# Reshaping a minibinder against PhnH

The target was PhnH from Xanthobacteraceae, a subunit of alpha-D-ribose 1-methylphosphonate 5-triphosphate synthase. Its binding site was a largely helical surface, with a hydrophobic patch bordered by charged residues and loops.

Target sequence: MTTAFSSPAAPPSEAAQRDQRVFRVLLRALSYPGRVVLLPALPSAPAPLCPALAGLLLGLLDLEAGLWLTPALDCPPIRSFLTYRAAVQFVATPREAVLAVVDDPAGLPPLDAFHPGEPACPERSTTVLLRVPALAGGPAVALRGPGIEATATVAPRVPYGFWDQWARNHARYPLGIDIIMTDGVGLVGLPRSVGRE

Starting 82-residue minibinder: MTELVPLSYPNVDIRIYETPDNNIQVEIRGRDGRTLTVTFDPRKLRLKRLKQRIEIVNEGAEVKDLDEMIAYVRRVTPDILQ

This is the structural model for those sequences.
């Protein structure tokens, strides 16, 4: 049995083409967790919002995805930048977030402060865009789960206790949050289906 | 058509393509040779579409057959199926 449904395509603008390239990178990073996937060249954004986080945001924002900004990013220049370029709805708390942005692991809330989703609407769970100082050189962990052939070793520079929190998040599968980590040039996807070995 | 992700699971194979008109097509093949194809436009509701697609890929690792996969896809992507 084959079921197919598609929408008509519209001609993409240059901004839409960049957003589509970002979406493809995100798709790859979350389909192959633990692999570093390179971001395309992305335009400048108001500090401290780096081009990587800005590009990811512009590629994902819409009015249905309530956006939580970590306090360090929650300022008028960044809000104006996003509002001018995307359909955005800001939310006040991590629990309200469909999309959350954290520019520094020190500002990352406890993972259970975000929304783990609902059985009838699994896409409601929070997706966290997390900038880390580096995707390598932190404590190494072996990951296992869908999209990983055997194990994948990752060593992002994350806060103490992060992997214990992730283990609790993964234990909630099929509920839980997803994290996308960037060091400014690459991405690593960490979907909730993937756990520490 | 550009293949983005090939995944082989115990009871289904999943192939993800980008179509020439910039849609994402997810093809799921059961061991009995039947297929399920889900196609969506990622230019609208981008995060929702990304998450729905991830849910489909993740469930593929767990399903016993294509019929379980069909039931799951209908539950998590009702807005793009007939």

The binder's first helix lay across target Phe23, Leu26, Leu27, Leu30 and Leu60 and reached Glu123 and Arg192, while its strands met target Arg24, Ser31 and Tyr32. Every structure and binding change here was computed, and none was checked by experiment. Each mutant was built on, and compared with, the best design so far, called the parent.

## Mutant 1

In p.Thr37Ser + p.Leu50Tyr + p.Val76Leu, only binder Leu50 had been at the interface, resting in the first helix against target Phe23, Leu26 and Leu30. One would have expected this mutant to bind far more weakly than the parent, and it was dropped. The modelled complex was too uncertain to show new contacts. A larger, more polar tyrosine may have suited the patch poorly, but that swap was not tested alone.

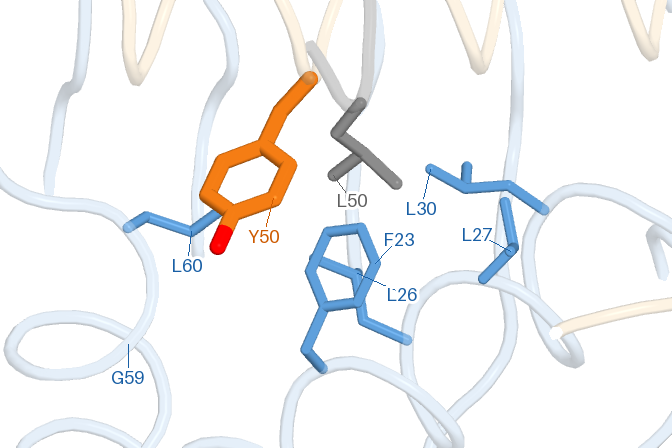
The p.Leu50Tyr swap is shown with the old side chain gray, the new one orange, and target residues including Phe23, Leu26 and Leu30 blue. The close-ups each come from a single predicted structure, whose polar contacts are dashed; the text goes by what most predictions agree on, which may be fewer bonds.

## Mutant 2

Next came p.Lys51Thr + p.Arg53Asn + p.Ile80Phe. In the first helix, binder Lys51 had hydrogen-bonded to target Ser125 and Thr127 and paired with Asp178, while binder Arg53 had met target Leu27 and Ser31. Binder loop residue Ile80 had no lasting contact. The combination was predicted to be highly unfavorable for binding, so the parent stayed. No reliable placement emerged, possibly because the shorter side chains could not reach their former partners.

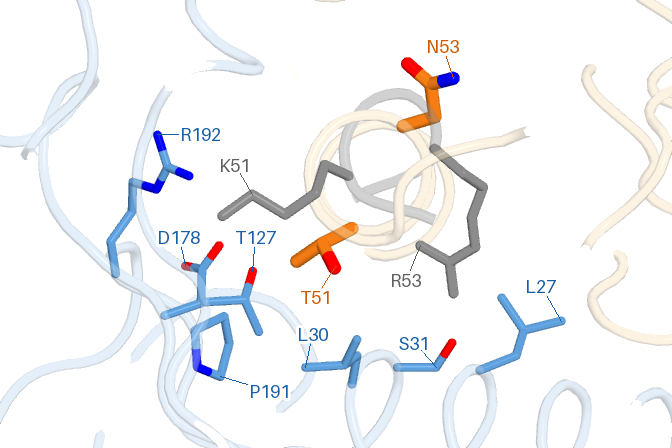
The p.Lys51Thr + p.Arg53Asn swaps appear with target Leu27, Ser31, Thr127 and Asp178.

## Mutant 3

The swap p.Gln82Met changed the binder's last residue, which had no stable target partner. It was computed to be roughly binding-neutral and was not kept. Methionine found no partner either, which probably explained the indifference.

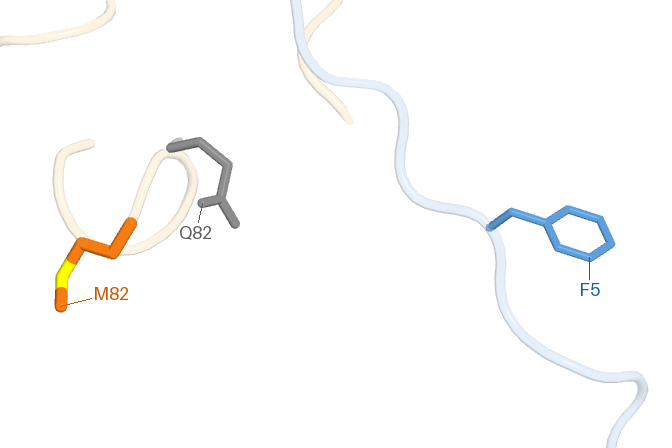
The p.Gln82Met swap is drawn with target Phe5.

## Mutant 4

This mutant carried p.Pro6Ser + p.Asn58Asp + p.Gly60Ala. Pro6, in the binder's first strand, had grazed target Tyr32. In the first helix, binder Asn58 had touched target Pro146 and hydrogen-bonded to Ser193, while binder Gly60 had no regular contact. One would have expected much tighter binding than the parent's, and this mutant became the new parent.

Binder Ser6 made a backbone hydrogen bond to target Tyr32, and binder Tyr9 gained one to the backbone of target Gly147. Binder Asp58 kept the old contacts, and Ala60 added none. Replacing proline frees a backbone NH, and alanine generally steadies a helix better than glycine. Either could have helped, but no swap could be credited individually.

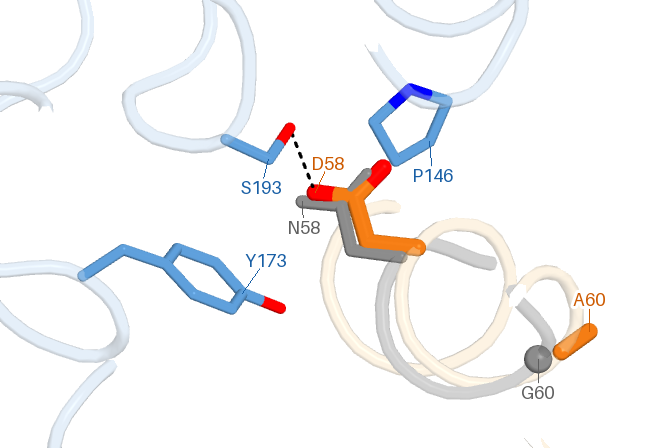
The p.Asn58Asp + p.Gly60Ala swaps are shown with target Pro146, Tyr173 and Ser193.

## Mutant 5

The swap p.Leu4Tyr replaced a first-strand leucine that had leaned on target Arg24 and made a backbone hydrogen bond to Arg28. It was predicted to be unfavorable for binding and was discarded. Tyrosine kept both interactions and added a hydrogen bond to target Arg24, while binder Arg43 reached target Gln20. These contacts did not explain the decline.

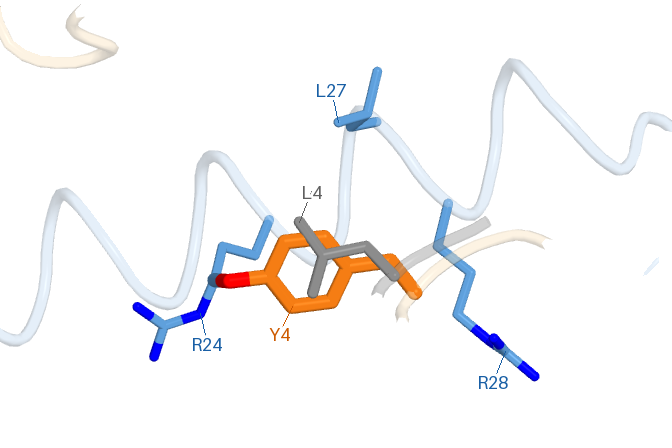
The p.Leu4Tyr swap appears beside target Arg24, Leu27 and Arg28.

## Mutant 6

In p.Glu18Arg + p.Arg53Lys + p.Leu81Ile, the binder's second-strand Glu18 had formed a salt bridge with target Arg24. Binder Arg53 had met target Leu27 and Ser31, and Leu81, in the binder's tail, had no steady partner. The set was modelled as a large loss for binding, and the parent stood. The binder could not be placed with confidence. Turning a salt bridge into two facing arginines was a plausible cause, though not an isolated one.

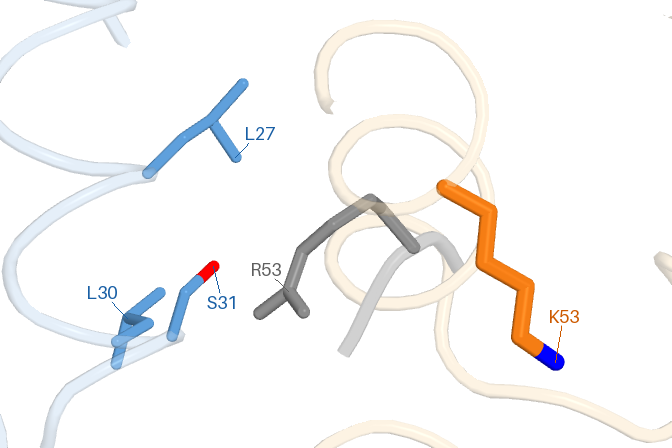
The p.Arg53Lys swap is drawn with target Leu27, Leu30 and Ser31.

## Mutant 7

The swaps p.Leu50Tyr + p.Lys51Glu + p.Glu55Arg all fell in the first helix. Binder Leu50 had occupied the hydrophobic patch, while Lys51 and Glu55 had formed salt bridges with target Asp178 and Arg192, respectively. One would have expected far weaker binding than the parent's, and the mutant was set aside.

The binder shifted, with its Tyr50 still on the patch. Its Glu51 paired with target Arg192 but sat near the negative Asp178, its Arg55 faced the positive Arg192, and its Arg46 lost a salt bridge to target Asp19. Repulsion and added bulk may both have contributed.

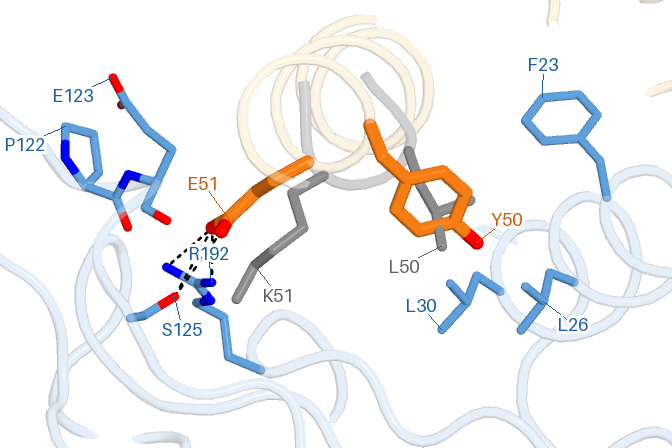
The p.Leu50Tyr + p.Lys51Glu swaps appear with target Phe23, Leu30, Glu123 and Arg192.

## Mutant 8

In p.Leu4Gln + p.Val5Gln + p.Phe40Tyr, all the swaps lay in strands. Binder Leu4 had contacted target Arg24 and Arg28, Val5 had met target Ser31 and Tyr32, and Phe40 had touched target Phe23. The set was computed to be strongly unfavorable for binding and was rejected.

Binder Gln5 added hydrogen bonds to target Ser31, but Gln4 only brushed target Tyr32 and Tyr40 lost contact. Binder Ile16 and Ala61 also let go of target Leu27 and Pro146. The new polar bonds apparently could not repay the lost packing.

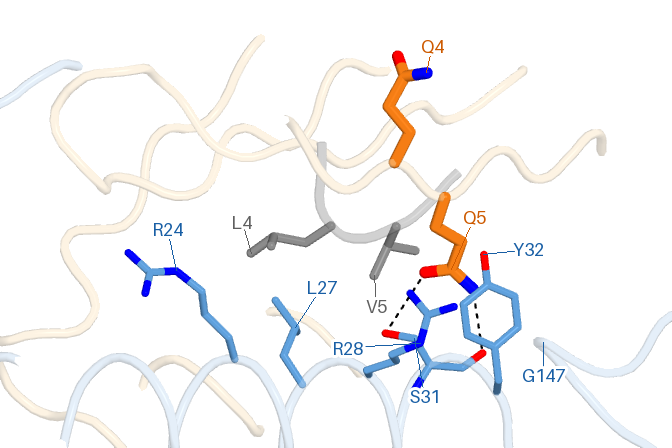
The p.Leu4Gln + p.Val5Gln swaps are shown with target Arg24, Arg28, Ser31 and Tyr32.

## Mutant 9

The swap p.Glu62Ile altered a first-helix residue with no persistent target contact. It was predicted to be about binding-neutral, leaving the parent in place. Isoleucine also stayed clear of the target, so its hydrophobic surface presumably had nothing to cover.

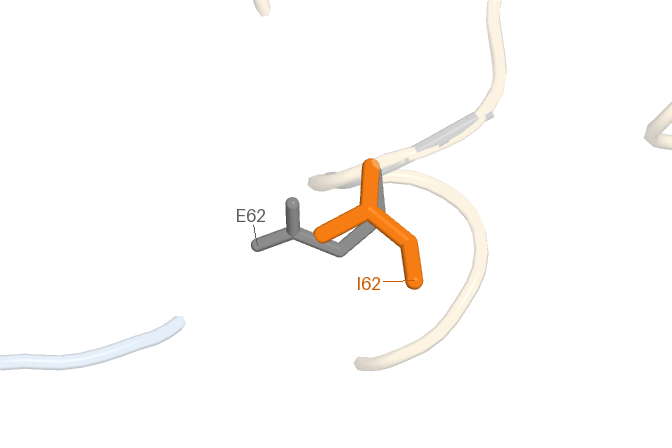
The p.Glu62Ile swap is shown with no target residue near enough to draw.

## Mutant 10

In p.Leu7Glu + p.Asp41Glu + p.Pro42Leu, the binder's first-strand Leu7 had lain against target Tyr32 and Gly147. In a binder loop, Asp41 had no stable partner and Pro42 had touched target Phe23. One would have expected much weaker binding than the parent's, so nothing was kept.

Binder Leu42 still met target Phe23 and Glu7 still met target Tyr32, but both Glu7 and binder Tyr9 lost target Gly147. A charge at this packing position, or a loop loosened by losing proline, might have been responsible.

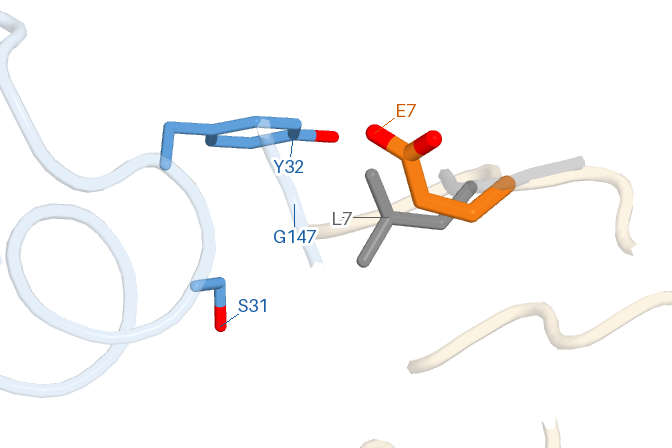
The p.Leu7Glu swap appears with target Ser31, Tyr32 and Gly147.

## Mutant 11

The set p.Leu4Glu + p.Asn23Glu + p.Ile24Leu revisited binder Leu4, beside target Arg24 and Arg28. In the binder's third strand, Asn23 had no lasting contact and Ile24 had touched target Phe23. The set was predicted to be unfavorable for binding and was dropped.

Binder Glu4 formed salt bridges with both arginines and Leu24 retained its contact, though binder Arg46 stopped packing against target Asp19. Exposed salt bridges often yield little because water competes for the charges, but the contacts gave no clear cause.

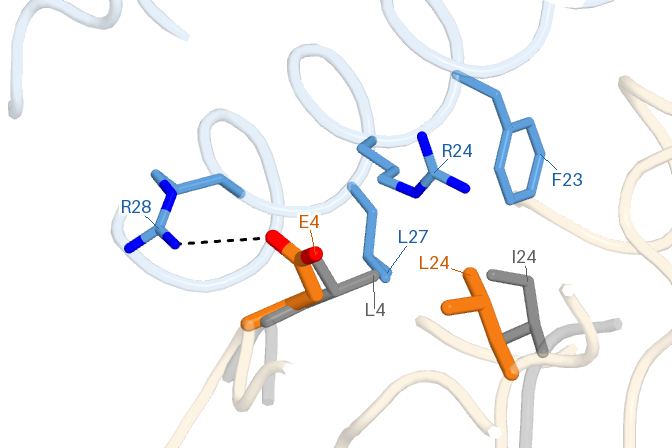
The p.Leu4Glu + p.Ile24Leu swaps are drawn with target Phe23, Arg24 and Arg28.

## Mutant 12

The swap p.Phe40Val shrank a fourth-strand residue that had rested on target Phe23. It was modelled as essentially binding-neutral and was not adopted. Valine no longer reached the target, suggesting that this contact was dispensable and that its loss alone had not sunk mutant 8.

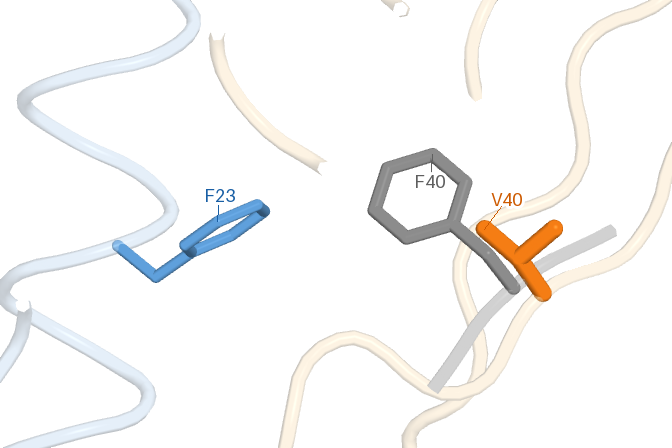
The p.Phe40Val swap is shown with target Phe23.

## Mutant 13

In p.Asp21Leu + p.Ile24Val + p.Lys51Tyr, binder loop residue Asp21 had no steady partner and Ile24 had touched target Phe23. Binder Lys51 had engaged target Glu123, Ser125, Thr127 and Asp178. One would have expected weaker binding than the parent's, and the parent was retained.

Binder Val24 only skimmed target Phe23 and Leu27, while Tyr51 traded the polar bonds for packing against target Pro122 and Arg192. Binder Leu47 lost target Val98 and Thr127. Poorer polar pairing and looser packing were both possible causes.

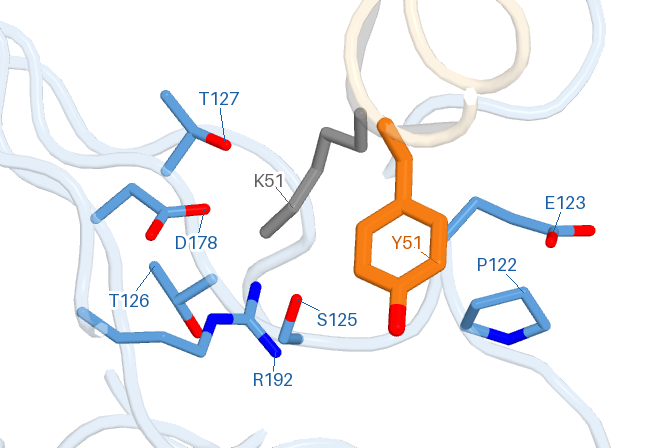
The p.Lys51Tyr swap appears with target Pro122, Glu123, Ser125, Asp178 and Arg192.

## Mutant 14

The swap p.Arg53Ile replaced a first-helix arginine that had lain on target Leu27 and hydrogen-bonded to Ser31. It was predicted to be highly favorable for binding, and the mutant became the parent.

Isoleucine packed against target Phe23 and Leu27. Binder Lys51 lost hydrogen bonds to the side chains of target Ser125 and Thr127 but gained one to the backbone of Glu123. This swap came alone and so earned the credit, probably by covering more of the hydrophobic patch without bringing a charge onto it. The asparagine and lysine tried earlier, alongside other swaps, had both kept this position polar.

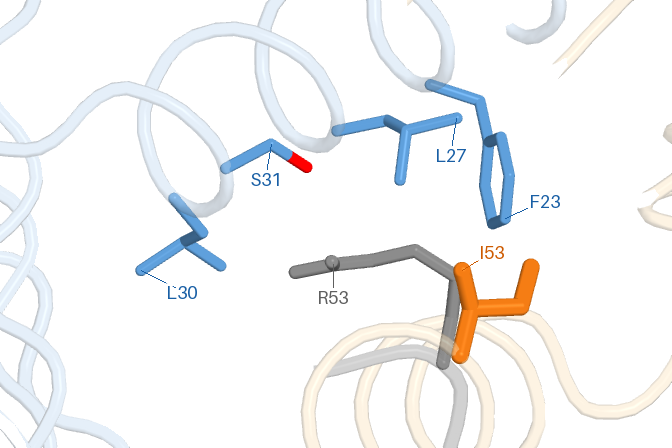
The p.Arg53Ile swap is drawn with target Phe23, Leu27, Leu30 and Ser31.

## Mutant 15

The swap p.Arg46Lys changed a first-helix residue that had nestled against target Asp19, Phe23, Gly59 and Leu60. It was computed to be about binding-neutral and was not carried forward. Lysine kept target Leu60, formed a salt bridge with Asp19, and made hydrogen bonds with Leu58 and Asp62. Either long, positive side chain seemed to serve.

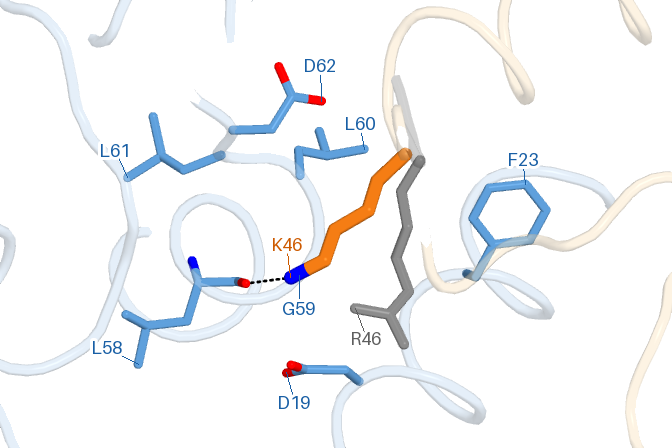
The p.Arg46Lys swap appears with target Asp19, Leu58, Leu60 and Asp62.

## What the target asked of a binder

The best design was mutant 14, carrying p.Pro6Ser + p.Arg53Ile + p.Asn58Asp + p.Gly60Ala. Its interface was modelled with confidence, and it was predicted to bind far better than the start.

Final sequence: MTELVSLSYPNVDIRIYETPDNNIQVEIRGRDGRTLTVTFDPRKLRLKRLKQIIEIVDEAAEVKDLDEMIAYVRRVTPDILQ

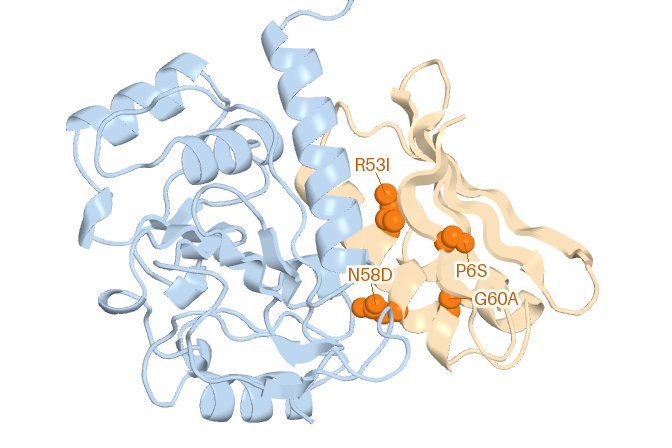
The final complex is shown with the target pale blue, the binder pale orange, and side chains that differ from the start as orange spheres.

The predictions favored an aliphatic helix face, with binder Leu47, Leu50, Ile53 and Ile54 covering the patch around target Phe23, Leu27, Leu30 and Leu60. Position 53 gave the cleanest evidence. Around that core, they favored arginine or lysine at binder position 46, Lys51 near target Glu123, and binder Glu18 and Glu55 opposite target Arg24 and Arg192. The preferred first strand kept hydrophobic Leu4, Val5 and Leu7, with Ser6 bonding through its backbone to target Tyr32. That serine arrived together with binder Asp58, against target Ser193, and binder Ala60.

The predictions disfavored tyrosine at binder position 4. They also disfavored sets that put tyrosine at 50, removed Lys51, reversed paired charges or made the first strand's hydrophobic residues polar, although grouped swaps left individual blame uncertain. Single swaps at binder positions 40, 62 and 82 made little predicted difference.